# A nanobody against a halobacterial output domain

The starting design is a nanobody (VHH) that sits against a strand and a neighbouring helix of its target, a halobacterial output domain-containing protein from Halobacteria.

Target sequence: MAPSTPRDSDTSPDLLVDIVETLETHGLPSDSYQLHDAVDVEALERLLVSSAGDVEVRFTVEGIQLVVTQDGVDVLLDEPAGSPDH

Starting nanobody: QLQLVESGGGLVQPGGSLRLSCEASGFTISDYNSGWYRQAPGKQRELVAFIYPNGVEVYADSVKGRFTISRDNAKNTVYLQMNSLRPEDTAIYYCATDFSKDLGFPDDYAYWGKGTPVTVSS

The predicted pose of the binder on its target:
């Protein structure tokens, strides 16, 4: 496993790596999920490149909600302490 | 016969909330990409949000953090929860379904509802 390297002022074209590293930073190792079950990363890249306006894409991997834009990958925290909605 | 029927629009004050509904008939909405466009007077139609069969959600930057798309498969319905509404959200909101199943643009939607108007004004 390669060490995590922070991205500086350079543009990274490797969205798959960014997603995997973000999930590992938040406690989800790459061997514990199947990313293609949650999202088609190549289709996601095409959507981000070809959108006429800026878009935000959200999807969930094993309970972790990811937010992807042209600027990168973040996690959207769902506060479980917010209690059930019943 | 295929139908998409929007409801839930109306007049609301700034900062208010609305929930739009789009009920589908003649097909199973969760099998396809479905979502919402809007068009204000004098502006081009723009994407608001859509949701994929696998649960991927896409939002226009202008609505991120304020709007949430969801669906209820038992009711064959897609929803748009609209919070923190602003006057610039005033538009006719259209439900659309894209039968291509690709992760696509709003212009790839194959079928449209008639629209539900939303007015945000004090």
């Amino acid at each position: 496993m390669a060490p995590s390297t922070p991205r500086d002022s350079d543009t990274s074209p490797d969205l798959l790596v960014d997603i995997v590293e973000t999930l590992e930073t938040h406690g989800l190792p790459s061997d514990s999920y199947q990313l293609h079950d949650a999202v088609d990363v190549e289709a996601l890249e095409r959507l981000l490149v070809s959108s006429a306006g800026d878009v935000e894409v959200r999807f969930t991997v094993e309970g972790i909600q990811l937010v992807v834009t042209q600027d990168g990958v973040d996690v959207l925290l769902d506060e479980p302490a917010g209690s059930p909605d019943h | 016969q295929l139908q998409l029927v929007e409801s839930g629009g109306g007049l609301v004050q700034p900062g208010g909330s609305l929930r739009l509904s789009c009920e589908a008939s003649g097909f199973t909405i969760s099998d396809y990409n479905s979502g919402w466009y809007r068009q204000a007077p004098g502006k081009q139609r723009e994407l608001v949000a859509f949701i994929y069969p696998n649960g991927v959600e896409v939002y226009a930057d202008s609505v991120k953090g304020r709007f949430t798309i969801s669906r209820d498969n038992a009711k064959n319905t897609v929803y748009l929860q609209m919070n923190s509404l602003r006057p610039e959200d005033t538009a006719i909101y259209y439900c659309a379904t894209d039968f291509s199943k690709d992760l696509g643009f709003p212009d790839d939607y194959a079928y449209w509802g008639k629209g539900t108007p939303v007015t945000v004004s004090s």

All structures and effects on binding come from a computer model, not from measurement. Numbering is sequential along each chain rather than by an antibody scheme.

The binder's CDR2 runs alongside the target strand. Binder E57, Y59 and framework D61 form backbone hydrogen bonds with target R58, E56 and D54, respectively, although the last pairing brings two negative charges close together. Binder V58 rests against the hydrophobic target residues L47, V55 and V57. Nearby, binder V56 touches target V39, binder N54 hydrogen-bonds to the backbone of target A38, and framework K64 leans on target E56. From CDR3, L103 and F105 reach the target helix.

Each variant is compared with the baseline, the best design so far, which is initially the starting nanobody. All substitutions are in the binder.

## 1. V58->L and F105->N

Binder V58 touches target L47, V55 and V57, while binder F105 lies on target L47, S50 and S51. With leucine and asparagine in their places, the variant is a poorer predicted binder. The model cannot place it reliably, so its contacts are unknown. Leucine may fit the valine's site badly despite being hydrophobic too, but its effect cannot be separated from that of the asparagine.

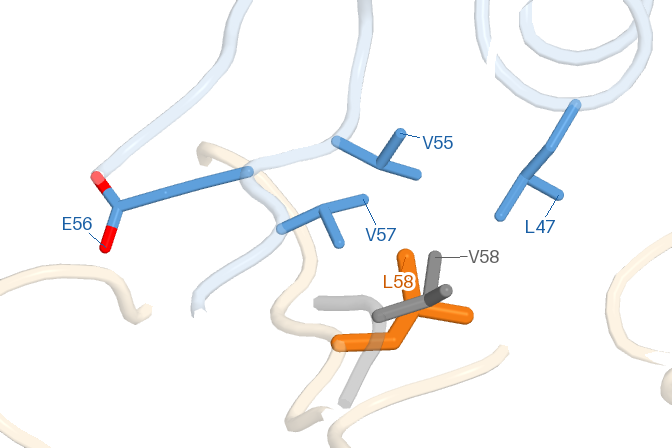
V58->L beside target L47, V55, E56 and V57, with the old side chain in gray, the new one in orange and target residues in blue. Dashes in these pictures mark polar contacts in a single prediction; only those that persist from model to model count as bonds in the text.

## 2. V56->Y and V58->Y

Two CDR2 valines become tyrosines: V56, which touches target V39, and V58, on the hydrophobic patch around target L47. By the model, this variant is far less likely to bind. No dependable arrangement of the complex emerges. One possibility is that a large ring at position 58 holds the two backbones too far apart to pair.

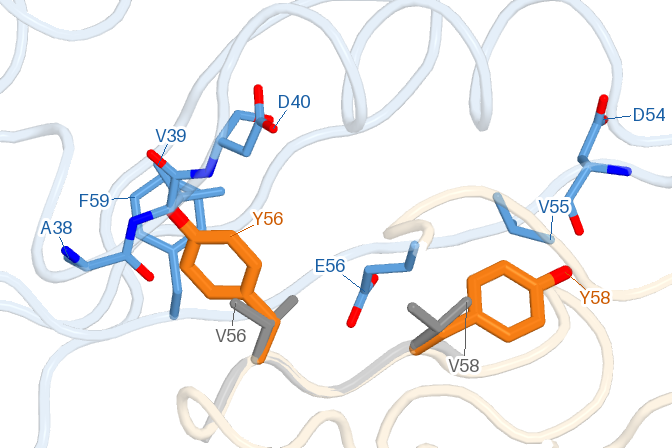
V56->Y and V58->Y laid onto the baseline pose, near target V39, V55, E56 and F59.

## 3. P53->V and F105->P

P53 in CDR2 has no consistent contact with the target, whereas F105 in CDR3 covers target L47, S50 and S51. Changing them to valine and proline leaves predicted binding about the same, and the baseline stays. Neither new residue settles against the target. The phenylalanine's contacts therefore seem dispensable, at least in this combination.

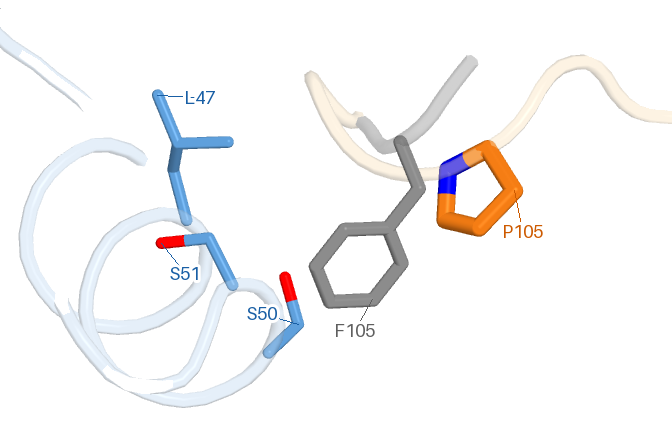
F105->P with target L47, S50 and S51.

## 4. V56->W and F105->H

Tryptophan replaces binder V56 next to target V39, and histidine replaces binder F105 at the end of the target helix. The variant is roughly level with the baseline by the score and is not carried forward. The tryptophan reaches target A43, L44, L47, V57 and F59, while the histidine keeps the phenylalanine's partners. These contacts do not explain why the broader packing brings no gain.

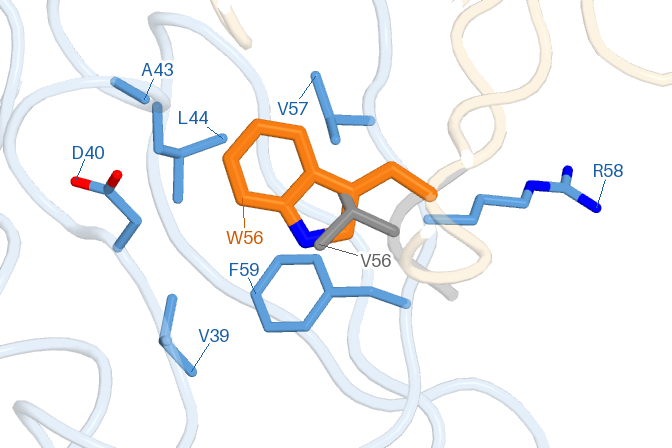
V56->W among target V39, A43, L44, V57 and F59.

## 5. V58->Q and L103->I

Binder V58, on target L47, V55 and V57, becomes glutamine. Binder L103, on target A43 and L47, becomes its isomer isoleucine. The result is a far poorer predicted binder, with no trustworthy position on the target. Burying a polar amide among hydrophobic side chains is a plausible cost, though the altered branching at 103 may also matter.

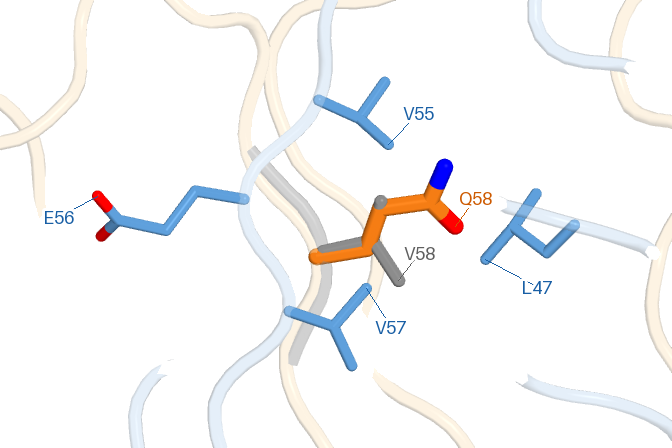
V58->Q superimposed on the baseline pose, with target L47, V55, E56 and V57.

## 6. E57->D and Y59->T

Binder E57 and Y59 pair through their backbones with target R58 and E56, and the tyrosine also lies against that arginine. Shortening both side chains gives a variant that is far inferior by the score. Its placement is uncertain. Backbone bonds can still depend on side chains: aspartate is a weak strand former, and threonine offers no ring to the arginine, so either could undermine the pairing.

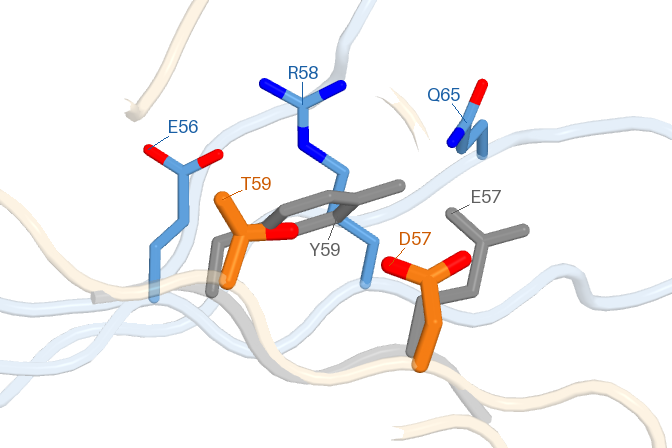
E57->D and Y59->T laid onto the baseline pose, beside target E56, R58 and Q65.

## 7. E57->S and F105->T

Small hydroxyl-bearing residues replace binder E57, the backbone partner of target R58, and binder F105, which touches target L47, S50 and S51. The model finds binding much less likely and settles on no clear complex. Since variant 3 tolerates losing the phenylalanine, suspicion falls on the loss of glutamate, whose charge may complement the arginine. Threonine at 105, however, need not behave like proline.

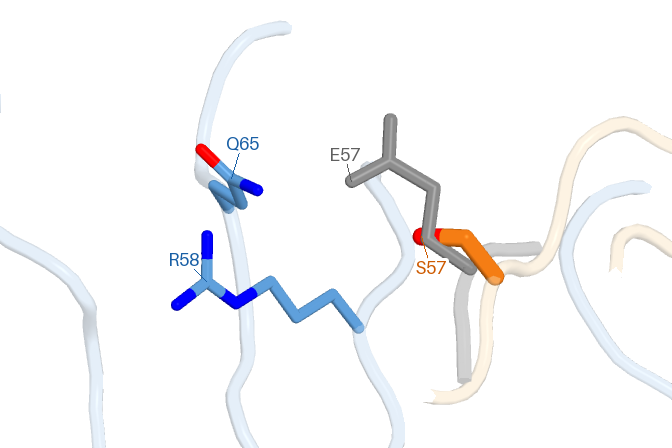
E57->S near target R58 and Q65.

## 8. N54->D and E57->D

Binder N54 hydrogen-bonds to the backbone of target A38, and binder E57 to that of target R58. Making both aspartate yields a much poorer predicted binder, whose contacts cannot be read reliably. E57->D is shared with variant 6, suggesting that negative charge alone is not enough there, although neither variant isolates it.

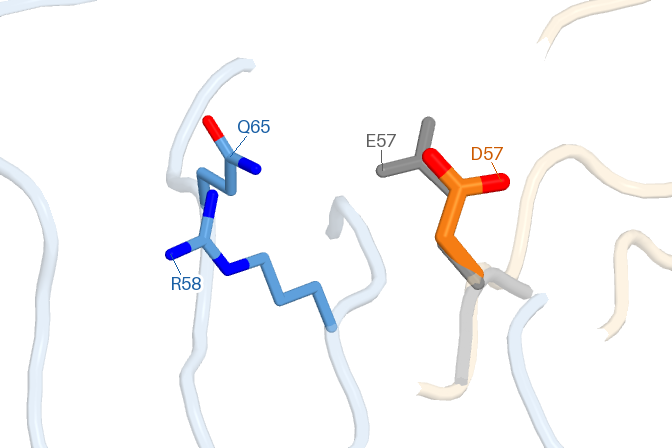
E57->D with target R58 and Q65.

## 9. E57->R and F105->I

The charge of binder E57 is reversed opposite target R58, and isoleucine replaces the binder F105 ring on the target helix. By the score, this variant is inferior to the baseline. It has no well-defined bound position. Repulsion between the arginines is conceivable, but the drop is smaller than in the aspartate and serine variants, so charge is unlikely to be the whole explanation.

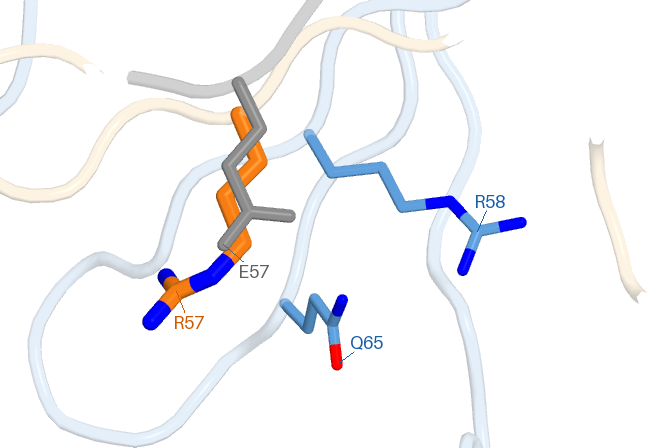
E57->R alongside target R58 and Q65.

## 10. V56->E and Y59->S

Glutamate takes the place of binder V56 against target V39, and serine that of binder Y59 against target R58. Binding becomes far less likely, by the model, and the docking is unresolved. The pair puts a charge by a hydrophobic residue and removes an aromatic ring from the paired strand; either could be responsible.

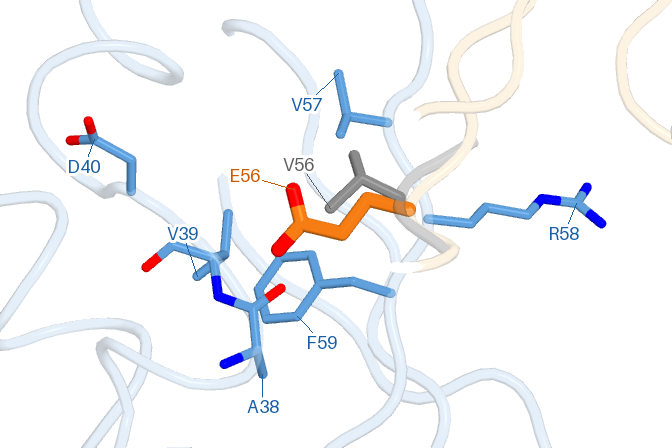
V56->E overlaid on the baseline pose, near target V39, D40, V57 and F59.

## 11. V58->G and Y59->R

Binder V58 gives up the side chain that meets target L47, V55 and V57, while binder Y59, on target R58, becomes arginine. This is a far poorer predicted binder, and the model offers no firm placement. Glycine probably leaves the patch uncovered and loosens the strand, and the new arginine may be repelled by the target's.

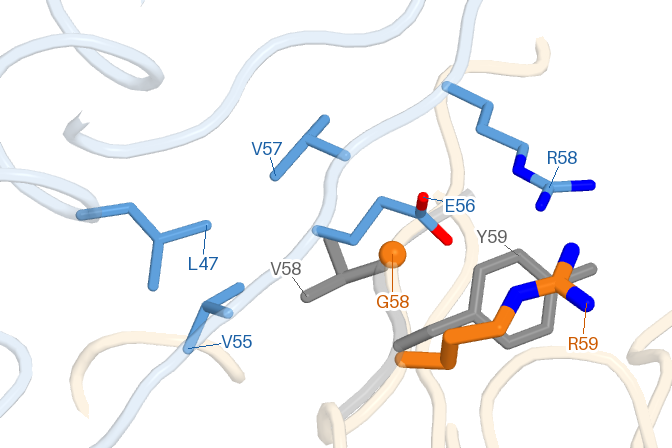
V58->G and Y59->R with target L47 and V55 through R58.

## 12. Y32->R and F105->P

Y32 in CDR1 has no lasting contact with the target, and binder F105 touches target L47, S50 and S51. With arginine and proline, the variant is a better predicted binder and becomes the baseline, so both substitutions carry forward.

Neither new residue holds a steady contact, so direct interactions do not explain the gain. Proline restricts the backbone and may reshape CDR3, but it also appears in variant 3 without benefit. The accompanying substitution seems to matter, with arginine perhaps suiting the target's overall negative charge.

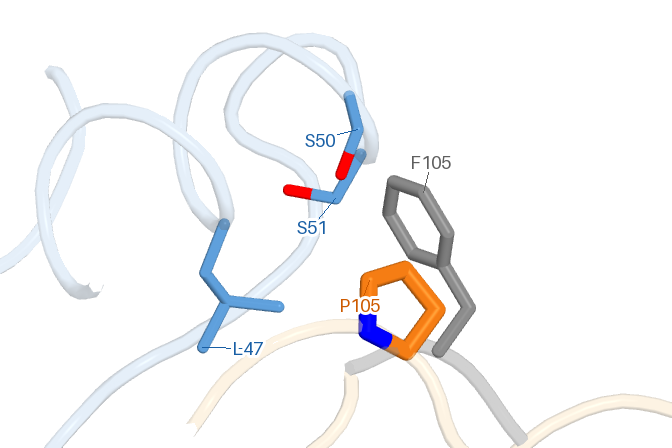
F105->P beside target L47, S50 and S51.

## 13. Y59->K and P105->L

Lysine replaces binder Y59, which pairs with target E56 and rests on target R58. Leucine replaces the newly acquired P105, which has no regular target partner. Against the new baseline, the variant is far inferior by the score, and its binding geometry is unclear. Trading a ring for a positive charge beside the arginine may be costly, as may releasing the proline's constraint on CDR3.

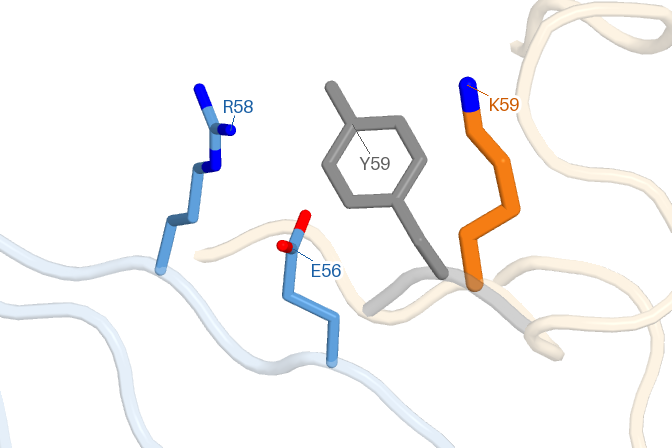
Y59->K next to target E56 and R58.

## 14. L103->Y and G104->Y

In the baseline, binder L103 touches target A43 and L44, and binder G104 only grazes target L47. Turning both into tyrosine produces a far better predicted binder, which becomes the baseline.

Binder Y103 spreads across target V39, D40, A43, L44 and L47 and hydrogen-bonds to the backbone of that D40. Binder Y104 sits on target L47. Tyrosine plausibly suits this surface because its ring covers hydrophobic side chains while its hydroxyl can reach exposed backbone. Y103 has the wider contacts, but the gain belongs to the pair.

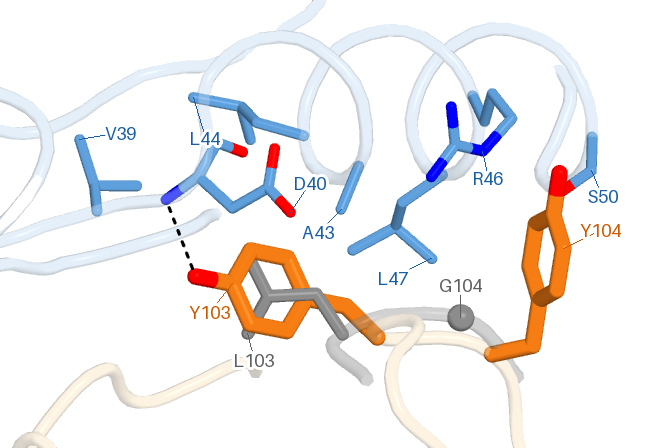
L103->Y and G104->Y with target V39, D40, A43, L44 and L47.

## 15. E57->M and V58->H

Binder E57, paired with target R58, becomes methionine, and binder V58, on target L47, V55 and V57, becomes histidine. The model rates this variant far less likely to bind and cannot position it with confidence. A bulky, polar ring probably suits the valine's site poorly. Even with the added tyrosines, the interface appears to depend on CDR2.

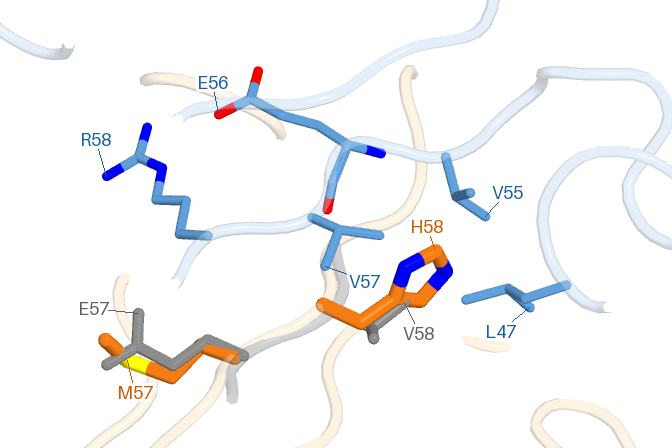
E57->M and V58->H laid onto the baseline pose, with target L47 and V55 through R58.

## 16. Y59->I and D102->Y

Binder Y59 lies on target R58, and in this baseline D102 of CDR3 forms a salt bridge with target R46. Substituting isoleucine and tyrosine makes the design far inferior by the score. The isoleucine keeps the backbone bond to target E56 but loses the packing on target R58. The new tyrosine touches and hydrogen-bonds to target R46, yet cannot pair with it as an opposite charge. Either loss could account for the decline.

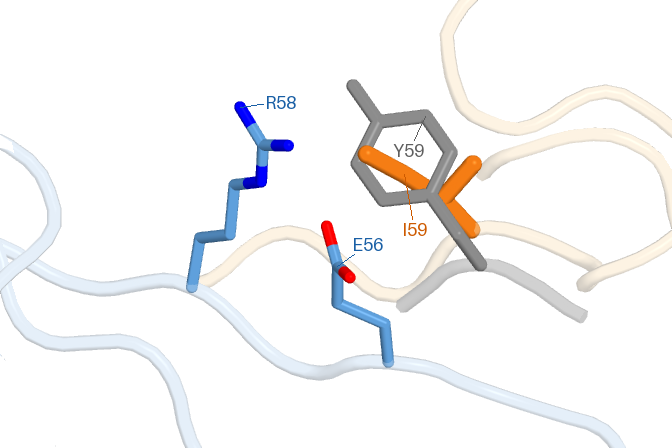
Y59->I beside target E56 and R58.

## 17. Y59->Q and D102->M

The same binder residues, partners of target R58 and R46, now become glutamine and methionine. A much poorer predicted binder results, with no reliable view of its interface. These flexible, neutral side chains supply neither an aromatic face nor a negative charge, which may be what the two arginines favor.

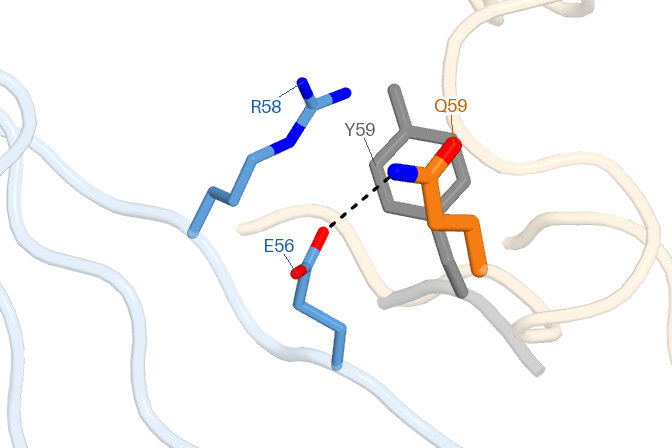
Y59->Q with target E56 and R58.

## 18. K101->S and Y103->Q

Binder K101 just brushes target A43, while binder Y103 covers target V39, D40, A43, L44 and L47. With serine and glutamine there, binding is far less likely, by the model. Neither replacement stays in touch with the target, and the salt bridge from binder D102 to target R46 disappears too. Losing the tyrosine is the likelier cause, as it may anchor the surrounding loop, but the serine could contribute.

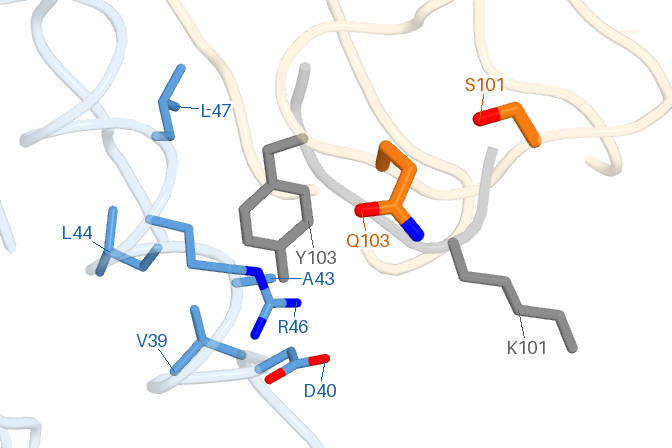
K101->S and Y103->Q near target V39, D40, A43, L44, R46 and L47.

## 19. Y59->H and D102->Q

Histidine replaces binder Y59 on target R58, and glutamine replaces binder D102 opposite target R46. The score puts this variant far below the baseline. Histidine preserves both the backbone bond to target E56 and the contact with target R58. The glutamine only skims target D40, with no salt bridge, and binder Y103 loses touch with target L47. This points toward a disturbed CDR3, without showing that histidine is harmless.

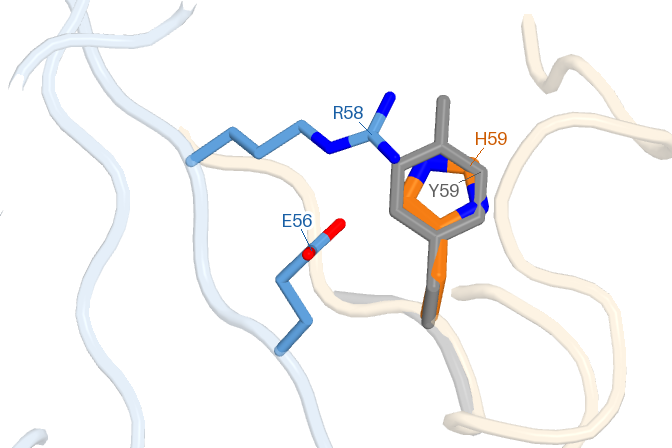
Y59->H alongside target E56 and R58.

## The resulting design

The best design overall is variant 14, carrying Y32->R, L103->Y, G104->Y and F105->P. It is a far better predicted binder than the starting nanobody, and its interface is modelled with confidence.

Final sequence: QLQLVESGGGLVQPGGSLRLSCEASGFTISDRNSGWYRQAPGKQRELVAFIYPNGVEVYADSVKGRFTISRDNAKNTVYLQMNSLRPEDTAIYYCATDFSKDYYPPDDYAYWGKGTPVTVSS

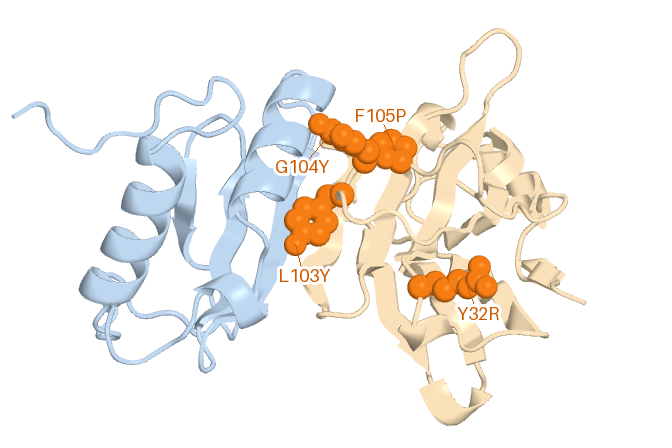
The whole final complex, with the target in pale blue, the binder in pale orange and the side chains that differ from the start as orange spheres.

## What this target wants from a binder

The predictions favor a binder that holds both the strand and the helix. Along the target strand, binder E57, Y59 and D61 supply backbone pairing. The preferred side chains are glutamate at 57, a compact hydrophobic valine at 58 against target L47, V55 and V57, and tyrosine at 59 against target R58.

On the helix, they favor an acidic residue at binder 102 facing target R46, followed by tyrosines at 103 and 104 covering the surface around target A43, L44 and L47. Binder position 105 need not touch the target, and proline there is favored together with arginine at 32. Binder position 56 can accommodate tryptophan, with no evident gain.

Because the substitutions come in pairs, these individual preferences remain inferences. The predictions argue against enlarging or removing the side chain of binder V58, making it polar, replacing E57 or Y59 on the assumption that only their backbones matter, neutralizing D102, or giving up the ring of Y103.